# Nanobody designs against an insect FKBP domain

The target was the FKBP-type prolyl isomerase domain of the 46 kDa FK506-binding nuclear protein from Spodoptera frugiperda. The site was an aromatic pocket, built from strands and a helix, together with the surrounding loops.

Target sequence: GKVVMVYYEGRLKQNNKMFDNCVKGPGFKFRLGSKEVISGWDVGIAGMKVGGKRKIVCPPAMAYGAKGSPPVIPPNSTLVFEVDLKNVK

Starting nanobody (VHH): EVQLVESGGGVVQPGGSLRLSCAASGFTFSDYAMYWYRQAAGIERELIARINRDGLTNYVDSVKGRFTISRDNSENTMYLQMNSLRAEDTGLYYCAASKRSPPAIDIQLYWGQGTLVTVSS

The predicted pose of the binder on its target:
Amino acid sequence: GKVVMVYYEGRLKQNNKMFDNCVKGPGFKFRLGSKEVISGWDVGIAGMKVGGKRKIVCPPAMAYGAKGSPPVIPPNSTLVFEVDLKNVK
Amino acid sequence: EVQLVESGGGVVQPGGSLRLSCAASGFTFSDYAMYWYRQAAGIERELIARINRDGLTNYVDSVKGRFTISRDNSENTMYLQMNSLRAEDTGLYYCAASKRSPPAIDIQLYWGQGTLVTVSS
């Protein structure tokens, strides 16, 4: 339920192509465990400590499934994130 | 509320260049990822380029190396520099914007009205 702020890089597992990042500025903020993000993030970020870094692999069932998220995420994509937890409020 | 207005389309010969602009209003431009789509007659709109809030760019293979997407947050404007234009680049070019991006759930796009690019001899 806490608001977290992260920096991250996201890549498609199949070709290692980066589809998005947020590595400077105010960061990416969301309320952990509140389904604001894909379930792979809510599960994979839980229990991280400030200053921690984690590699999170999200299979389609914990990401965007068979539909993907056009235009960025193709159907049936496994996503790999490098996540750096910067702040918890 | 959200408005996206494309400009810069026109008629150009193969091998030529055009620069498209997308002027944005009604939202905090720097918080949004921006997109260019194109639509040829009888075909679905296709993504051709994206630029995120931090300036990371993504291109489809058919335009990579020929088109350059950029943004100027101080002017609330996104650009598409199109070089080495081909007949198959003919179409209606749309600007789009989204505040939501992966890993957010549901990526919703706001759309402009489009600007026409015709590549013909």

Every structure and outcome here reflects a model's prediction of the interface, and none was measured in a lab. Numbering runs sequentially along each chain, without an antibody scheme.

At the start, the binder's CDR3 placed P103 among target Y8, F28, W41 and F81, with P102 and I105 against neighbouring loops. From CDR2, R50 formed a salt bridge with target D20, and N52 hydrogen-bonded to target D20 and N21. Each design was made from the incumbent, the best design up to that point.

## 1. R50Y, L56P, N58R and I107M

Combining R50Y, L56P and N58R in CDR2 with I107M in CDR3 ranked lower than the start. The model could not place this binder reliably. Tyrosine lacks the charge that paired with target D20, and proline may have distorted the stretch beside target M18, but no edit could be blamed individually.

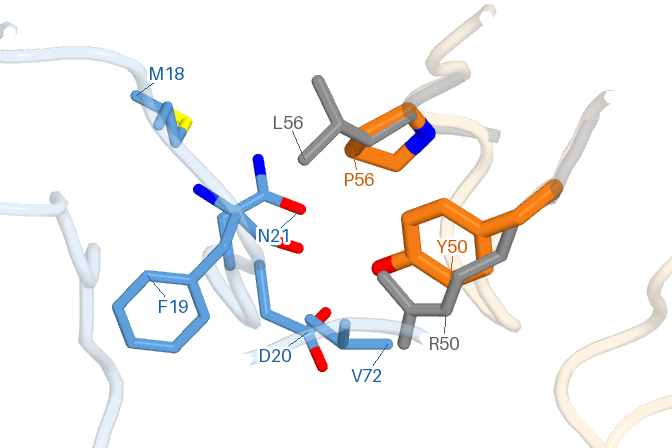
R50Y and L56P are overlaid on the earlier pose, with old side chains gray, new ones orange and target residues, including M18, D20 and V72, blue. The close-ups each come from a single predicted structure, whose polar contacts are dashed; a bond that most other predictions lack is treated as absent in the text.

## 2. L56G, N58Y, S101P and P103V

Computed binding went down with L56G, N58Y, S101P and P103V, and the pose became uncertain. The edits removed the leucine lying against target M18 and D20, the serine hydrogen-bonded to D20, and the proline in the pocket. Their separate effects were unresolved.

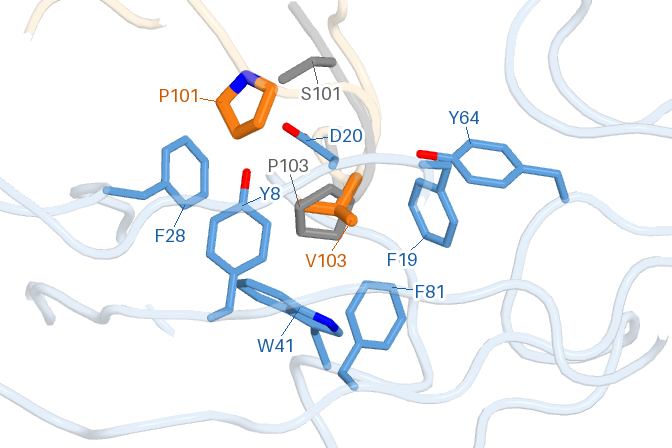
P103V and S101P are shown with target Y8, D20, F28, W41 and F81.

## 3. N52Y

N52Y in CDR2 was predicted to be damaging. Asparagine had hydrogen-bonded to target D20 and N21, including the N21 backbone. No dependable pose emerged with tyrosine, whose ring was probably too bulky for this close polar arrangement.

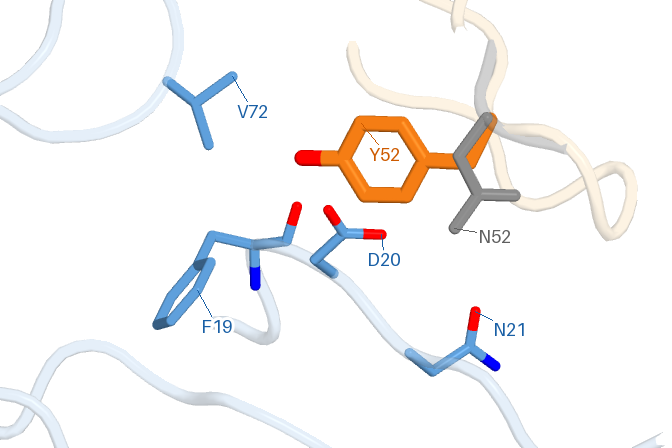
N52Y is overlaid on the earlier pose beside target D20 and N21.

## 4. I105L

The CDR3 edit I105L was predicted to be tolerated, and the start remained the incumbent. Leucine lost contact with target K35 but still lay along E36, V37 and I38, keeping the backbone hydrogen bond to E36. Either isomer seemed to suit this loop.

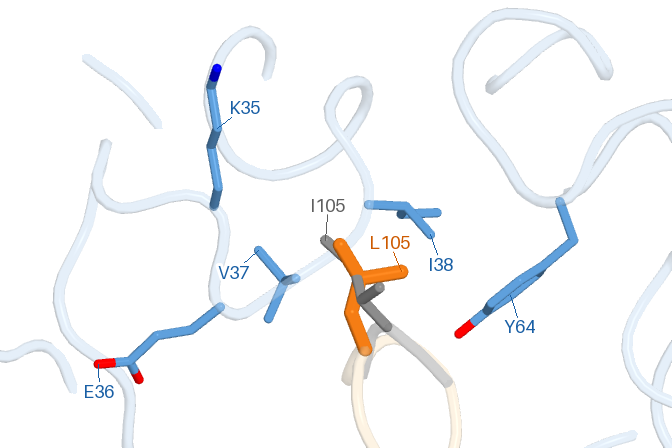
I105L is shown with target K35, E36, V37 and I38.

## 5. R50L, R53F, I107V and L109V

The design carrying R50L, R53F, I107V and L109V came out behind in the prediction, with no reliable placement. Binder R53 had only grazed target C22 and G27, while I107 and L109 had no persistent contacts. Losing the R50 salt bridge to target D20 was therefore a plausible cause, though it was not isolated.

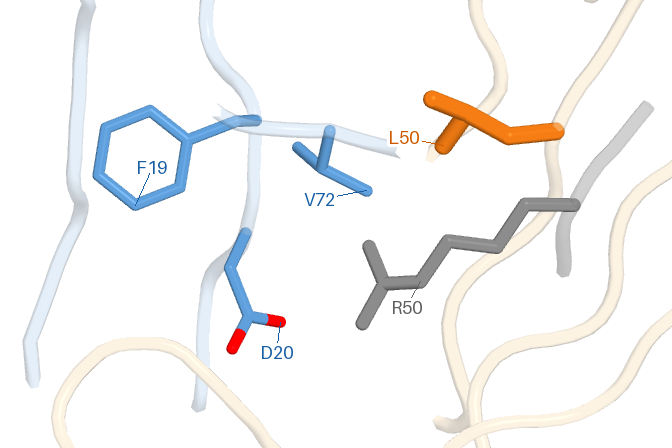
R50L is shown with target F19, D20 and V72.

## 6. N58H

N58H in CDR2 ranked higher and gave a new incumbent. Asparagine had brushed target M18 and F19, and histidine made no consistent contact in this model, so the contacts did not explain the gain.

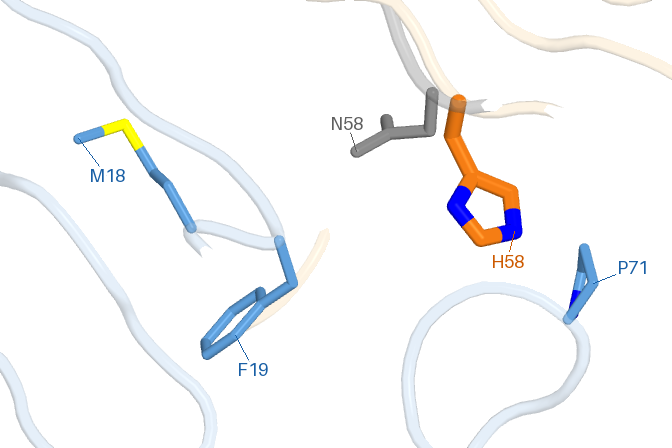
N58H appears with target M18, F19 and P71.

## 7. R50F

On its own, R50F was predicted to diminish binding. Phenylalanine rested against target M18, F19 and D20 but could not form arginine's salt bridge. Nonpolar contact apparently did not make up for depriving the D20 carboxylate of its positive partner.

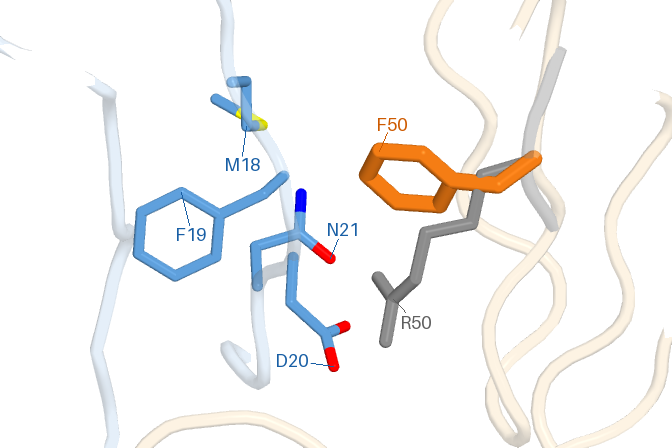
R50F is shown near target M18, F19 and D20, with the old binder overlaid on the new pose.

## 8. D54N

Computed binding held about level with D54N in CDR2, and the edit was not kept. Asparagine preserved the hydrogen bond to the target V23 backbone and the contact with K24, and also touched C22. Binder R50 gained a hydrogen bond to the target F19 backbone. A negative charge at position 54 seemed dispensable here.

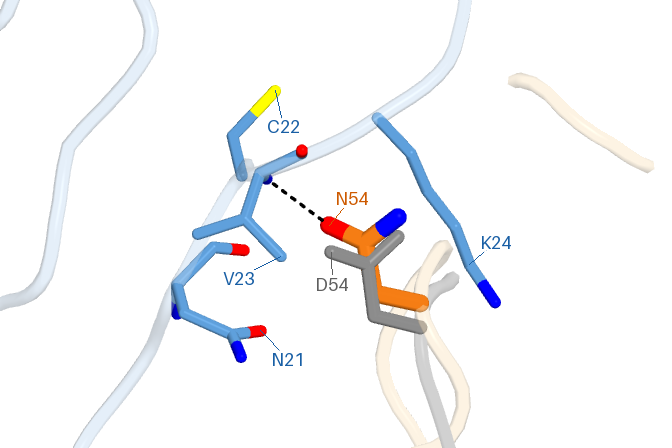
D54N is shown with target C22, V23 and K24.

## 9. P102I

P102I in CDR3 ranked lower than the incumbent. Isoleucine retained the backbone hydrogen bond to target Y8 and the packing against F19, Y64 and V72, and added I73. These contacts did not account for the drop, although losing proline's restraint on the loop may have contributed.

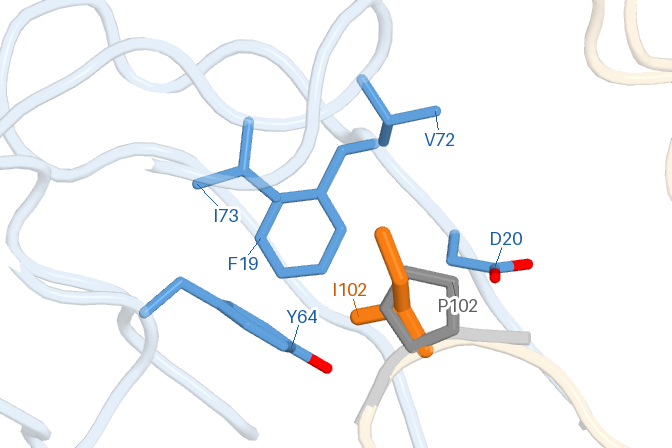
P102I appears among target F19, Y64, V72 and I73.

## 10. S101G

S101G was predicted to be advantageous and was carried forward. In the incumbent, this CDR3 serine only skimmed target Y8, D20 and F28, and glycine did the same.

The differences lay elsewhere. Binder D31 reached target P26, and binder R53 reached target C22. Binder D54 shifted its hydrogen bond from target V23 to N21 and lost packing on K24, while binder N52 lost its bond to the target N21 backbone. Glycine may have let the loops settle differently.

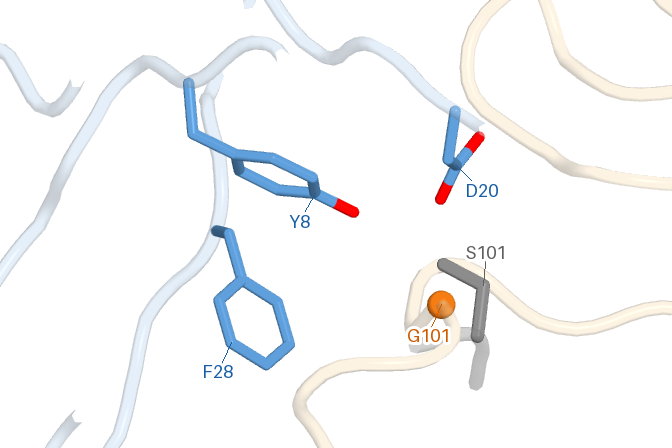
S101G is shown with target Y8, D20 and F28.

## 11. A104S

With A104S in CDR3, computed binding went down. Alanine had leaned on target F28, whereas serine made a backbone hydrogen bond to target Y64, and binder P102 gained contact with target V72. Giving up a nonpolar contact at the pocket's edge may have outweighed these additions.

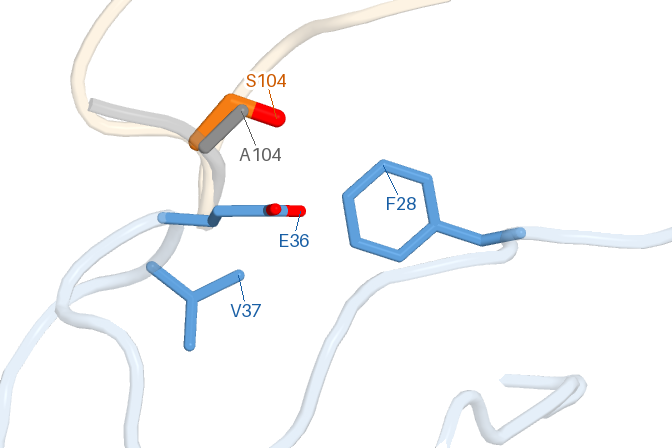
A104S appears with target F28, E36 and V37.

## 12. D54E

D54E ranked about the same, so the incumbent stood. The longer glutamate kept the salt bridge with target K24 and hydrogen-bonded to the V23 backbone instead of N21. Binder N52 and R53 gained bonds to the backbones of target N21 and G27, respectively, without a clear predicted benefit.

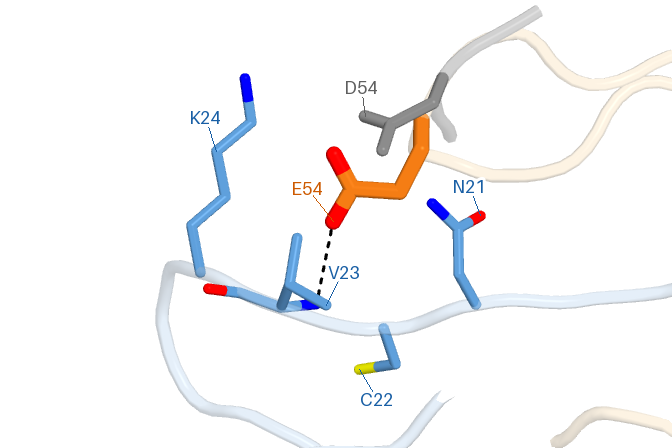
D54E is shown beside target N21, V23 and K24.

## 13. D31I, H58F, P102I and P103V

Together, D31I, H58F, P102I and P103V were predicted to be tolerated, leaving the incumbent in place. In CDR1, I31 still touched target P26. Binder H58 had by now settled against target F19, P71 and V72, and phenylalanine kept the P71 and V72 contacts.

Binder I102 added target V72 and a backbone hydrogen bond to D20. Binder V103 lost target Y8 but stayed in the pocket, still bonded to the I38 backbone. Since P102I alone had ranked lower, its effect probably depended on the surrounding sequence.

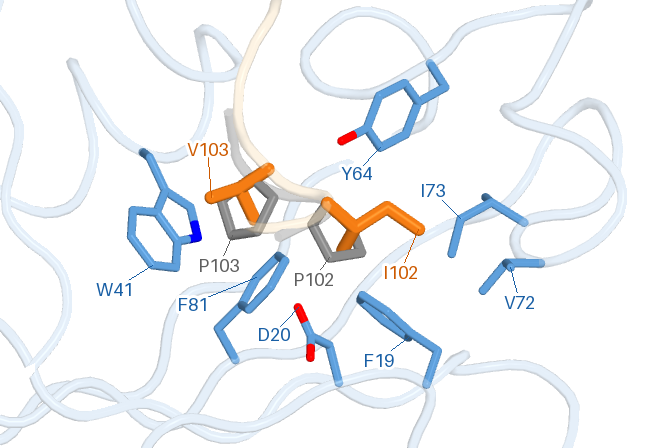
P103V and P102I are shown with target F19, W41, Y64, I73 and F81.

## 14. P102Y

P102Y was predicted to boost binding and joined the incumbent. Tyrosine kept proline's contacts with target F19 and I73 and extended to S69 and V72, while its backbone hydrogen-bonded to D20 as well as Y64. Binder I105 gained target K35, and binder P103 lost target F81. The broad aromatic ring may have covered this largely hydrophobic patch better than proline or isoleucine.

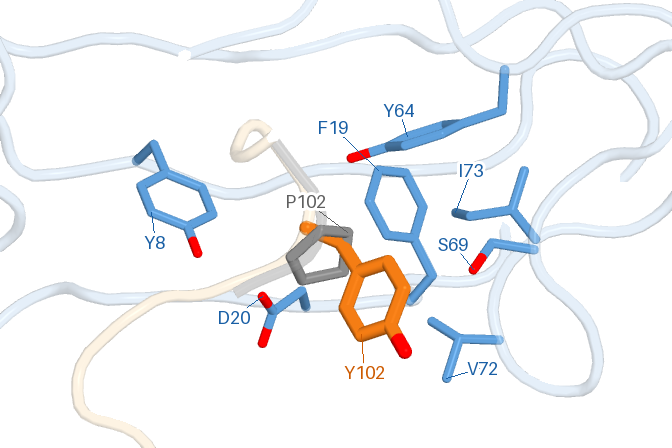
P102Y appears among target F19, S69, V72 and I73.

## 15. D54E, H58F, K99L and A104S

The combination of D54E, H58F, K99L and A104S came out ahead in the prediction and became the incumbent. Binder E54 lay along target N21 through K24, keeping the salt bridge and bonding to the V23 and K24 backbones. Binder F58 held target P71 and V72 but lost F19. In CDR3, L99 grazed target F28 where lysine had made no lasting contact, and S104 kept the backbone bond to target Y64 that alanine now made.

Earlier, D54E alone had been neutral and A104S alone had ranked lower, so the gain could have come from the other edits or from their combination.

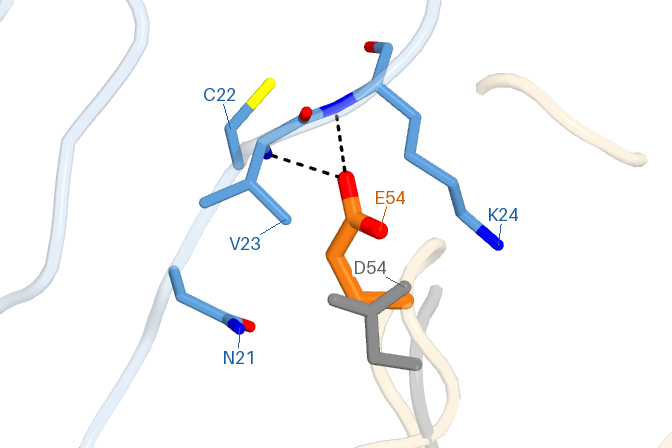
D54E is shown along target N21, C22, V23 and K24.

## 16. G101L

G101L left computed binding essentially unchanged and was not adopted. Leucine pressed against target Y8 and F28, which glycine had scarcely reached. Among other shifts, binder Y102 gained a backbone bond to target Y8 but lost S69, and binder P103 lost target F28. These changes may have cancelled out, and the room for leucine argued against small size alone explaining glycine's earlier advantage.

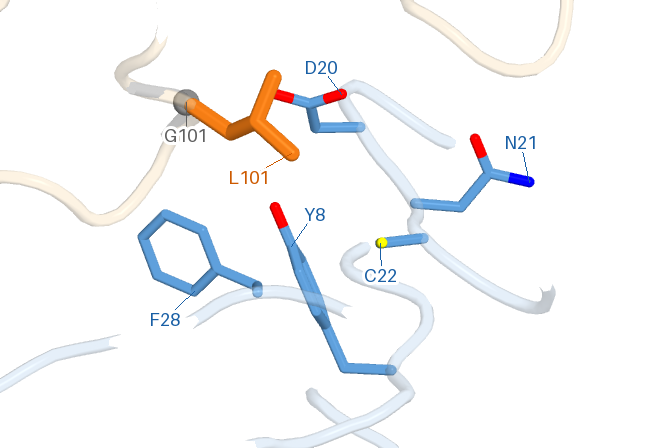
G101L appears with target Y8, D20 and F28.

## The best design

Design 15 was the best overall and ranked far higher than the start, with a confidently predicted interface. It differed from the start by D54E, N58F, K99L, S101G, P102Y and A104S.

Final sequence: EVQLVESGGGVVQPGGSLRLSCAASGFTFSDYAMYWYRQAAGIERELIARINREGLTFYVDSVKGRFTISRDNSENTMYLQMNSLRAEDTGLYYCAASLRGYPSIDIQLYWGQGTLVTVSS

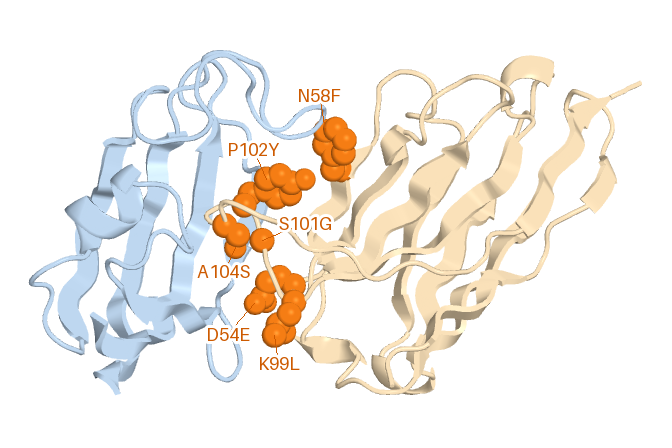
The whole final complex shows the target in pale blue, the binder in pale orange and side chains that differ from the start as orange spheres.

## What this target wants from a binder

The predictions favored a largely hydrophobic CDR3 tip, anchored by backbone hydrogen bonds. That meant compact P103 in the aromatic pocket, aromatic Y102 against target F19, V72 and I73, and isoleucine or leucine at binder position 105 along target E36 to I38. At binder position 101, glycine ranked above serine, and leucine matched glycine.

In CDR2, they favored positively charged R50 and small, polar N52 around target D20 and N21, flanked by nonpolar L56. Binder position 54 accepted aspartate, asparagine or glutamate, and a histidine or phenylalanine ring at 58 suited target P71 and V72.

The edits to avoid, according to the predictions, were hydrophobic replacements for R50 and a bulky ring in place of N52. P102I and A104S also ranked lower alone and were accommodated only alongside other edits.